# Recognition of Candida albicans PGA10 by an antibody Fv

The target, the CFEM domain of the GPI-anchored hemophore PGA10: NAYTAYPSVAKTASINGFADKIYDQLPECAKECVKQSTSNTPCPYWDTGCLCVMPQFGGAIGDCVAKNCKGKEVDSVESLATSICSSAGVGEPYWMIPSSVSDALAKAANAA

The starting antibody Fv: VH: EVQLVQSGAEVKKPGSSVKVSCKASGYISVFDFFSWVRQAPGQGLEWMGEIYLLEGLTYYAQKFQGRVTITADESTSTAYMELSSLRSEDTAVYYCARSNVDTRLYDYWGQGTLVTVSS VL: NFMLTQPHSVSESPGKTVTISCTRSSGKISNHDVQWYQQRPGSAPTTVIYRTNERPSGVPDRFSGSIDSSSNSASLTISGLKTEDEADYYCQSADTILKIWVFGGGTKLTVL

The predicted pose of the binder on its target:
Amino acid sequence: NAYTAYPSVAKTASINGFADKIYDQLPECAKECVKQSTSNTPCPYWDTGCLCVMPQFGGAIGDCVAKNCKGKEVDSVESLATSICSSAGVGEPYWMIPSSVSDALAKAANAA
Amino acid sequence: EVQLVQSGAEVKKPGSSVKVSCKASGYISVFDFFSWVRQAPGQGLEWMGEIYLLEGLTYYAQKFQGRVTITADESTSTAYMELSSLRSEDTAVYYCARSNVDTRLYDYWGQGTLVTVSS
Amino acid sequence: NFMLTQPHSVSESPGKTVTISCTRSSGKISNHDVQWYQQRPGSAPTTVIYRTNERPSGVPDRFSGSIDSSSNSASLTISGLKTEDEADYYCQSADTILKIWVFGGGTKLTVL
Repeated sequence: NAYTAYPSVAKTASINGFADKIYDQLPECAKECVKQSTSNTPCPYWDTGCLCVMPQFGGAIGDCVAKNCKGKEVDSVESLATSICSSAGVGEPYWMIPSSVSDALAKAANAA
Repeated sequence: EVQLVQSGAEVKKPGSSVKVSCKASGYISVFDFFSWVRQAPGQGLEWMGEIYLLEGLTYYAQKFQGRVTITADESTSTAYMELSSLRSEDTAVYYCARSNVDTRLYDYWGQGTLVTVSS
Repeated sequence: NFMLTQPHSVSESPGKTVTISCTRSSGKISNHDVQWYQQRPGSAPTTVIYRTNERPSGVPDRFSGSIDSSSNSASLTISGLKTEDEADYYCQSADTILKIWVFGGGTKLTVL
């Protein structure tokens, strides 16, 4: 592990570097979804940019959101994820998820 | 330091398929994308799709969805683009380009592969 | 999706400044990175601007990129125009949700 100390997370209990940045702004349907384990990635749990580029991590979140959220809730999650990944220095499209997950999110966003 | 060398020109009949290769020399990261861009004679650039090497994720322009398959072989540092059900309007020069997830800068381009579809 | 519209051609004299526009048909262009590519006849394209206003190594600082939110457009500006700048120029931007990229129609720059 290149990181022997964890940075302090000021606002909420530390979940992971992706969730911590957006947790308080998420719709309730997505709050459990962002609590995915980071152990199937090589990322330090607090490293937002690393998590953003790991499709196994982002995909698991996206699948959960597509199943539990709909309409504007999905739009909100996608906007928040895009924003924090862009801020972490990841190039467009910022939040790396499989196209099958993107399709599922689009379908959920359109559910009335 | 990275060079992308594409396979040679091809002449194909309508209804057939073509598979163009793009071999990278030099360092390639799992965080790299290989993107495919084509250009019909006298026309502009057209983005077809790409592969993100981590997990082999593919993304395709809607126009080509169902006809294009982009793959990569890590052991040979080679990306492939296969286009099926060829039509005369698929006649074009096909380019590959490399970028990294951080910048999305196409810092290396292949030399282009002319594919001619004629009956 | 969306389209990127560029003028078909522009021309200007050596030493002068030229601006090539790129207008996005839907979605805010300011929410996306814009790339600019130069292509000389018979050659593969090369990148002259990425991330809207950054230059790859080796590209002279007389090339610059910008965004105008009010017209929903990006611009490539080439100052101190040289005859070697005569080429076709393409803009590119993305659909962040669908994770796909779109090129503009291209602009033929003539240096008189």

All structures and binding effects described here were predicted by computation, and none was measured in a laboratory. Numbering runs sequentially along each chain and follows no antibody scheme. Binder residues are marked heavy or light, and unmarked residues belong to the target.

The site had two adjoining parts. Heavy F31, F33, Y52, L54, L57 and Y59 covered a largely nonpolar patch formed by target V53, M54, P55, M96 and P98. Beside it, the target loop from G89 to Y94 met heavy CDR3 and the light chain, presenting exposed backbone and the acidic side chain of E92. Each design was made from the parent sequence, meaning the best one found up to that point.

## Heavy T58Q and light W101N

Heavy T58 had only grazed target S99, while light W101 had rested against E92. The complex bearing both changes was predicted to be far looser than with the parent sequence.

No reliable binding arrangement emerged, so the new contacts were unknown. Losing the large indole may have removed support at the interface, but the effects of the two changes could not be separated. Neither was kept.

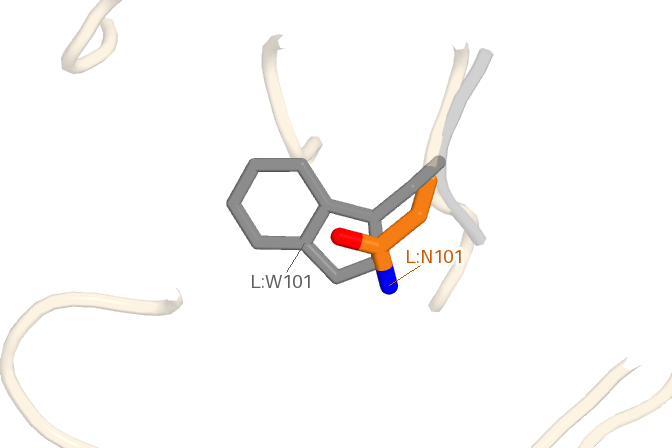
Light W101N with the old binder laid onto the new pose, showing the old side chain in gray and the new in orange, with no target residue (blue in close-ups) near enough to be drawn. Each close-up shows one of several predicted models, with close polar atoms joined by dashes; only those that persist from model to model count as bonds in the text.

## Light A94R

The methyl group of light A94, in CDR3, had touched target E92. What arginine did to predicted binding was weaken it.

Light R94 formed a salt bridge with E92 and reached P93, but light H32 and T96 lost their hydrogen bonds to E92. The long side chain probably disturbed a polar arrangement worth more than the new charge pair. Alanine stayed.

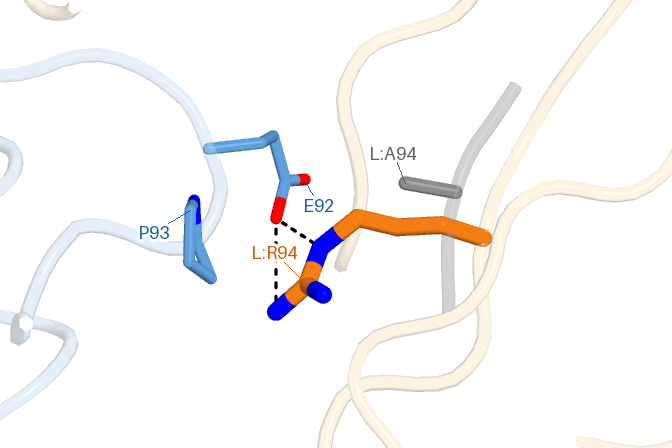
Light A94R with target E92 and P93.

## Light N31K and light T96W

Light N31 had brushed target Y94, and light T96 had hydrogen-bonded to E92 while lying against P93 and Y94. When lysine and tryptophan were introduced, the models showed looser binding.

Light K31 made only marginal contact. Light W96 kept a hydrogen bond to E92 and reached T82 but left P93, and light A94 lost touch with E92. The bulky ring may have fitted the loop poorly, although the lysine could also have contributed. Both changes were dropped.

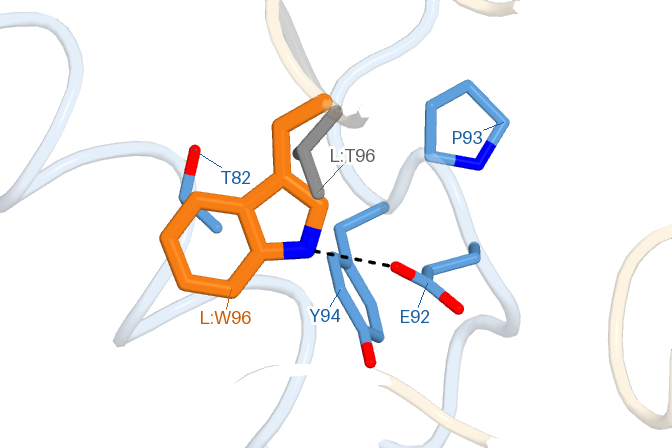
Light T96W with target T82, E92, P93 and Y94.

## Light K99H

Light K99, in CDR3, had contacted target P93 and I97 and hydrogen-bonded to the backbone of W95. For histidine here, the computed binding verdict was favorable.

Light H99 retained only the P93 contact, but nearby the backbone of light I97 gained a hydrogen bond to target S102. A compact ring may have let the binder loop settle more comfortably than a long, flexible lysine did. This design became the parent sequence.

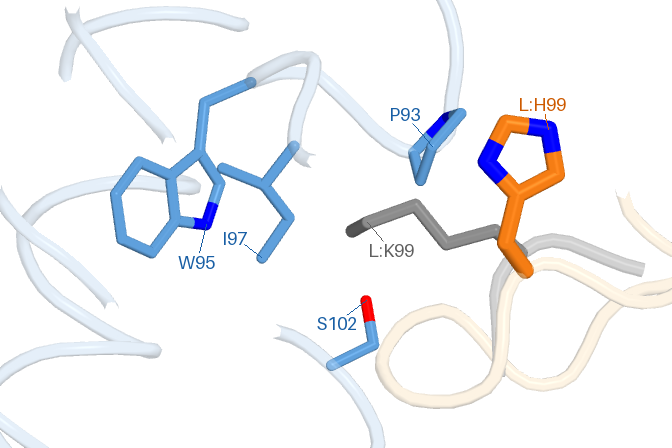
Light K99H with target P93, W95, I97 and S102.

## Light D33N and light T96R

Light D33, in CDR1, had bonded to target E92 through its backbone while holding a like charge close to it. Light T96 had hydrogen-bonded to the same glutamate. The variant with asparagine and arginine was predicted to bind about as well as the parent sequence.

Light N33 removed the charge opposition and bonded to Y94. Light R96 stretched across T82, E92, P93 and Y94 without the threonine's hydrogen bond, and the bonds from light R51 to G89 and light I97 to S102 disappeared. Gains and losses may have cancelled, and the pair was not kept.

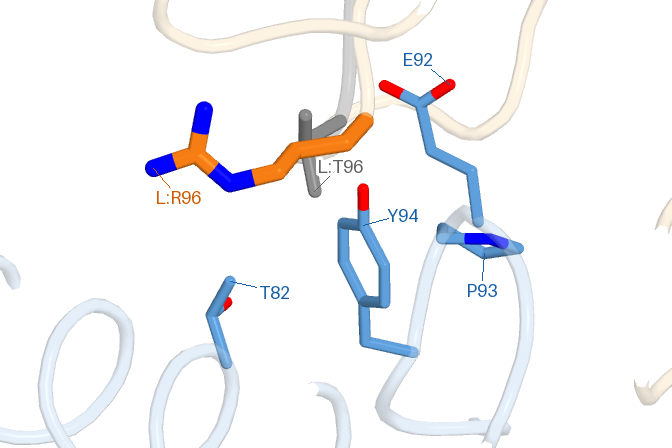
Light T96R with target T82, E92, P93 and Y94.

## Light A94S

Serine added a hydroxyl to light A94, which had sat against target E92. The resulting complex was expected to be looser than with the parent sequence.

Light S94 hydrogen-bonded to E92, while light H32 and T96 ceased to do so. As with arginine, a new partner for the glutamate appeared to displace the existing ones, and alanine was retained.

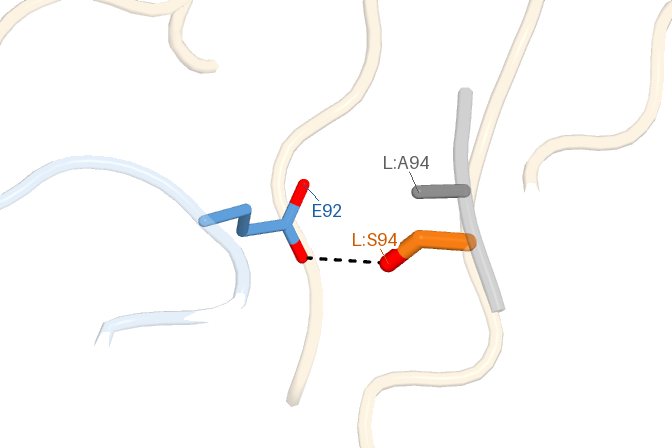
Light A94S with target E92.

## Light W101R

Arginine replaced light W101, the CDR3 tryptophan that had flanked target E92. What this did to modelled binding was leave it essentially as it was.

Light R101 bonded to the backbone of E92 without forming a salt bridge. Light D33 gained a bond to Y94, and light I97 lost its bond to S102. A long polar side chain could apparently stand in for the indole, but it offered no advantage and was not adopted.

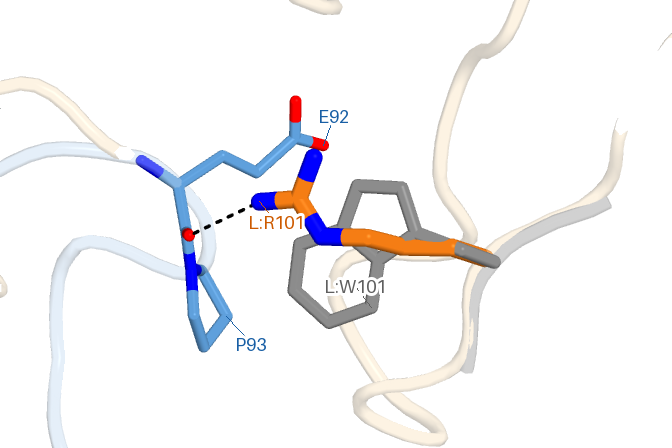
Light W101R with target E92 and P93.

## Light H99V

Light H99 had leaned on target P93. With valine introduced in its place, the prediction was looser binding.

The antibody took up a different pose, in which light V99 met target Y3 and P42. The short, branched side chain may have failed to support the original fit, although so broad a rearrangement made a local explanation uncertain. Histidine stayed.

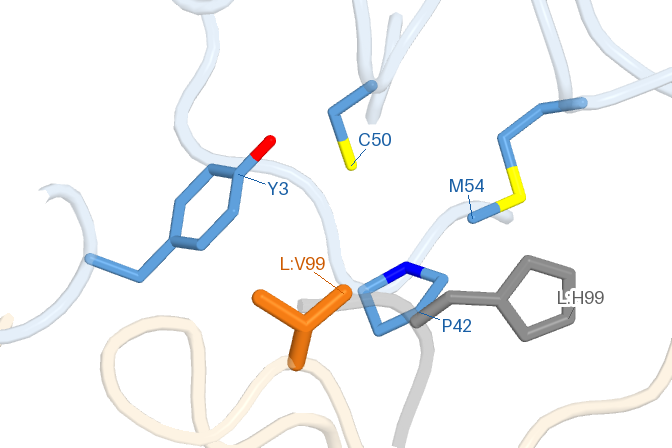
Light H99V, with the old binder laid onto the new pose, near target Y3, P42, C50 and M54.

## Heavy Y59V

Heavy Y59, in CDR2, had hydrogen-bonded to the backbone of target I97 and contacted S99. For valine at this position, the predicted verdict was strongly unfavorable.

Heavy V59 scarcely reached S99 and had no side-chain group to replace the hydrogen bond. The bond from light I97 to S102 was also lost. Tyrosine's length and hydroxyl probably anchored this edge of the interface, and it remained in the parent sequence.

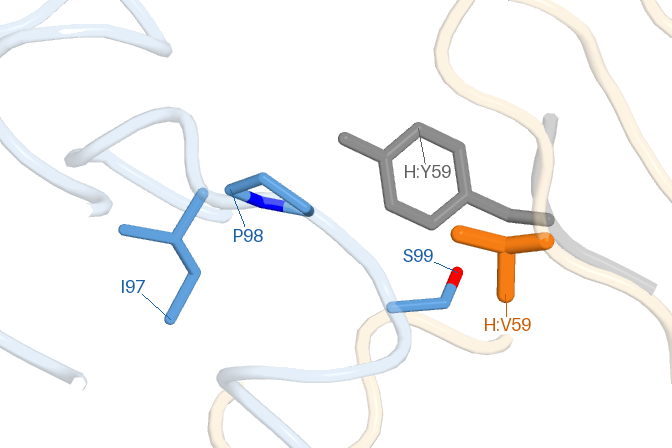
Heavy Y59V with target I97, P98 and S99.

## Light D33N

Light D33, whose carboxylate had lain near that of target E92, was now changed alone. The asparagine variant was predicted to bind slightly better.

Light N33 kept the backbone hydrogen bond and settled against E92. Relief of repulsion plausibly helped, while the loss of bonds from light R51 to G89 and light T96 to E92 may have limited the gain. The change entered the parent sequence.

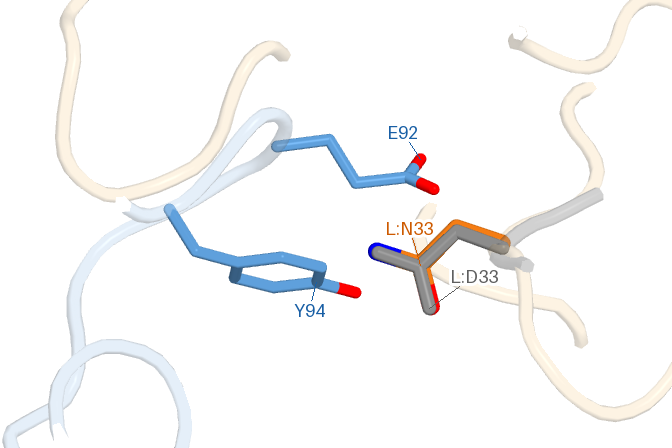
Light D33N with target E92 and Y94.

## Heavy D102Y and light N33D

Heavy D102, in CDR3, had engaged target G91 only backbone to backbone. Light N33, which had lain against E92, returned to aspartate. The complex bearing both changes was computed to be slightly tighter than with the parent sequence.

Heavy Y102 preserved the backbone bond and laid its side chain against V53 and V90. Light D33 brought back the like charge near E92 but bonded to Y94. Because this design differed from the earlier light K99H design only by the tyrosine, covering those valines was the likely source of the advance over that sequence. Both changes were carried forward.

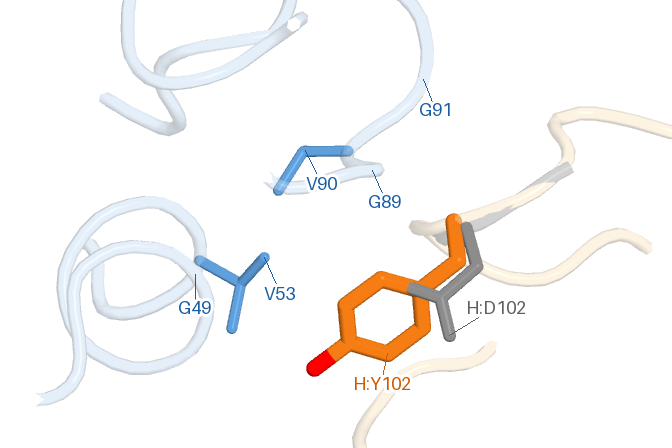
Heavy D102Y with target G49, V53, G89, V90 and G91.

## Light A94S alongside heavy Y102

Light A94 touched target E92 in the new parent sequence too, and serine was tried again. Its predicted effect was to weaken binding.

Light S94 again bonded to E92, while light H32 lost its hold on that residue and light D33 lost its bond to Y94. The repetition suggested that a hydroxyl here competed with its neighbors. The change was discarded.

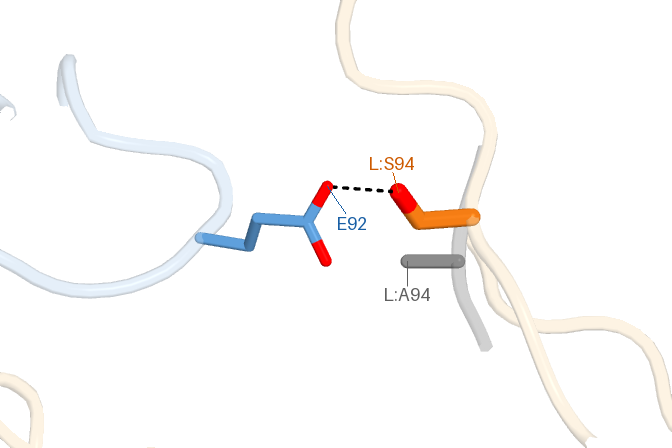
Light A94S with target E92.

## Light D33Y and light W101Y

Light D33 had bonded to target E92 and Y94, and light W101 had bordered E92. When tyrosine was introduced at both positions, modelled binding held steady.

Light Y33 kept the backbone bond and covered G91, E92 and Y94, whereas light Y101 hardly reached E92. Hydrogen bonds from heavy Y102 to G91 and light H32 to E92 were lost. Broader contact and the removal of a like charge may have offset these losses. The parent sequence was unchanged.

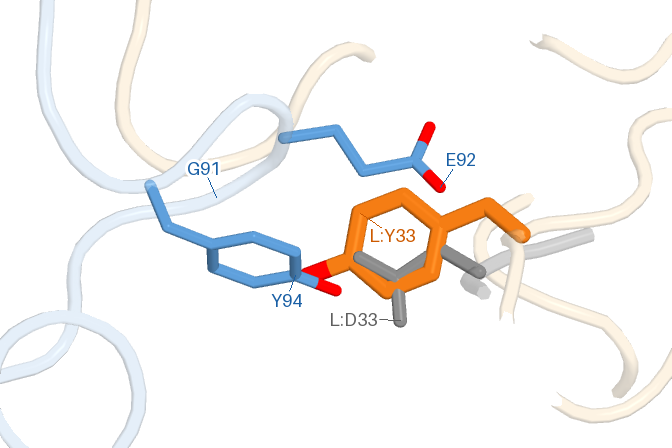
Light D33Y with target G91, E92 and Y94.

## Light T96R

Light T96, which had bonded to target E92 and touched P93 and Y94, was this time replaced alone. For arginine, the computed verdict was neutral.

Light R96 gave up the hydrogen bond and spread over T82, E92, P93 and Y94, forming no salt bridge. The wider contact seemed only to repay what was lost, so threonine stayed.

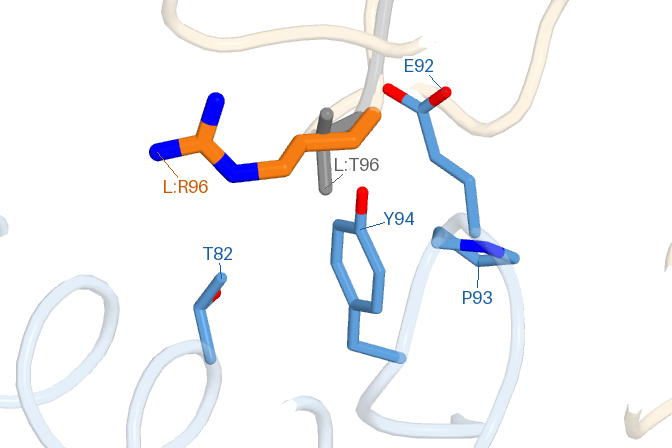
Light T96R with target T82, E92, P93 and Y94.

## Light A94R alongside heavy Y102

Arginine again replaced light A94 at its contact with target E92. This variant was predicted to bind far worse than the parent sequence.

The salt bridge to E92 and the contact with P93 reappeared, but heavy Y59 lost contact with M96 and S99, and light D33 lost its bond to Y94. Accommodating the large side chain probably shifted the fit across both chains. The change was rejected.

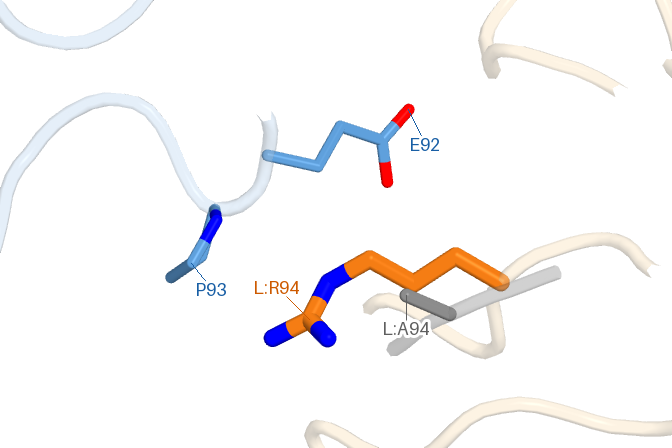
Light A94R with target E92 and P93.

## The design with heavy D102Y and light K99H

The best design overall: VH: EVQLVQSGAEVKKPGSSVKVSCKASGYISVFDFFSWVRQAPGQGLEWMGEIYLLEGLTYYAQKFQGRVTITADESTSTAYMELSSLRSEDTAVYYCARSNVYTRLYDYWGQGTLVTVSS VL: NFMLTQPHSVSESPGKTVTISCTRSSGKISNHDVQWYQQRPGSAPTTVIYRTNERPSGVPDRFSGSIDSSSNSASLTISGLKTEDEADYYCQSADTILHIWVFGGGTKLTVL

It differed from the start only by heavy D102Y and light K99H, since light position 33 had returned to aspartate. It was predicted to bind far better than the starting Fv, and its interface was modelled with confidence.

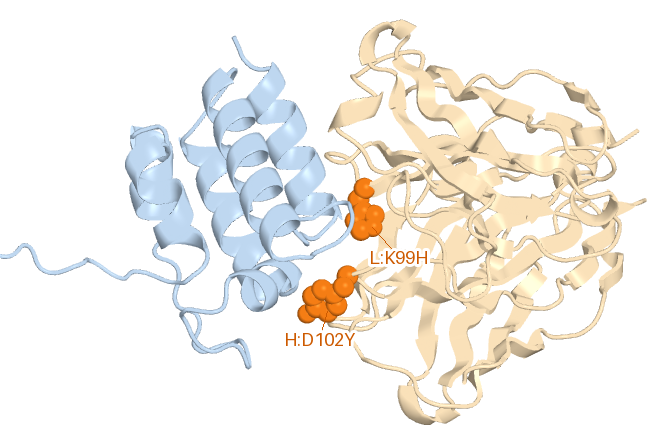
The final complex, with the target in pale blue, the binder in pale orange, and heavy Y102 and light H99 as orange spheres.

## What the target wanted from a binder

The predictions favored aromatic and aliphatic cover for the nonpolar patch, supplied by heavy F31, F33, Y52, L54, L57 and V101 and extended toward target V90 by heavy Y102. Hydrogen bonds to the target backbone accompanied this cover, from heavy Y52 to V53, heavy V101 and Y102 to G91, and heavy Y59 to I97. Shortening heavy Y59 to valine was strongly disfavored.

Around target E92 and P93, the predictions favored a small, nonpolar alanine at light 94, with light H32 and T96 bonding to the glutamate, and histidine over lysine or valine at light 99. Light 96 and 101 each tolerated arginine without benefit, and neutralizing light D33 helped only slightly. The changes to avoid were serine and arginine at light 94, where a new hydrogen bond or salt bridge to E92 came with the loss of contacts already in place.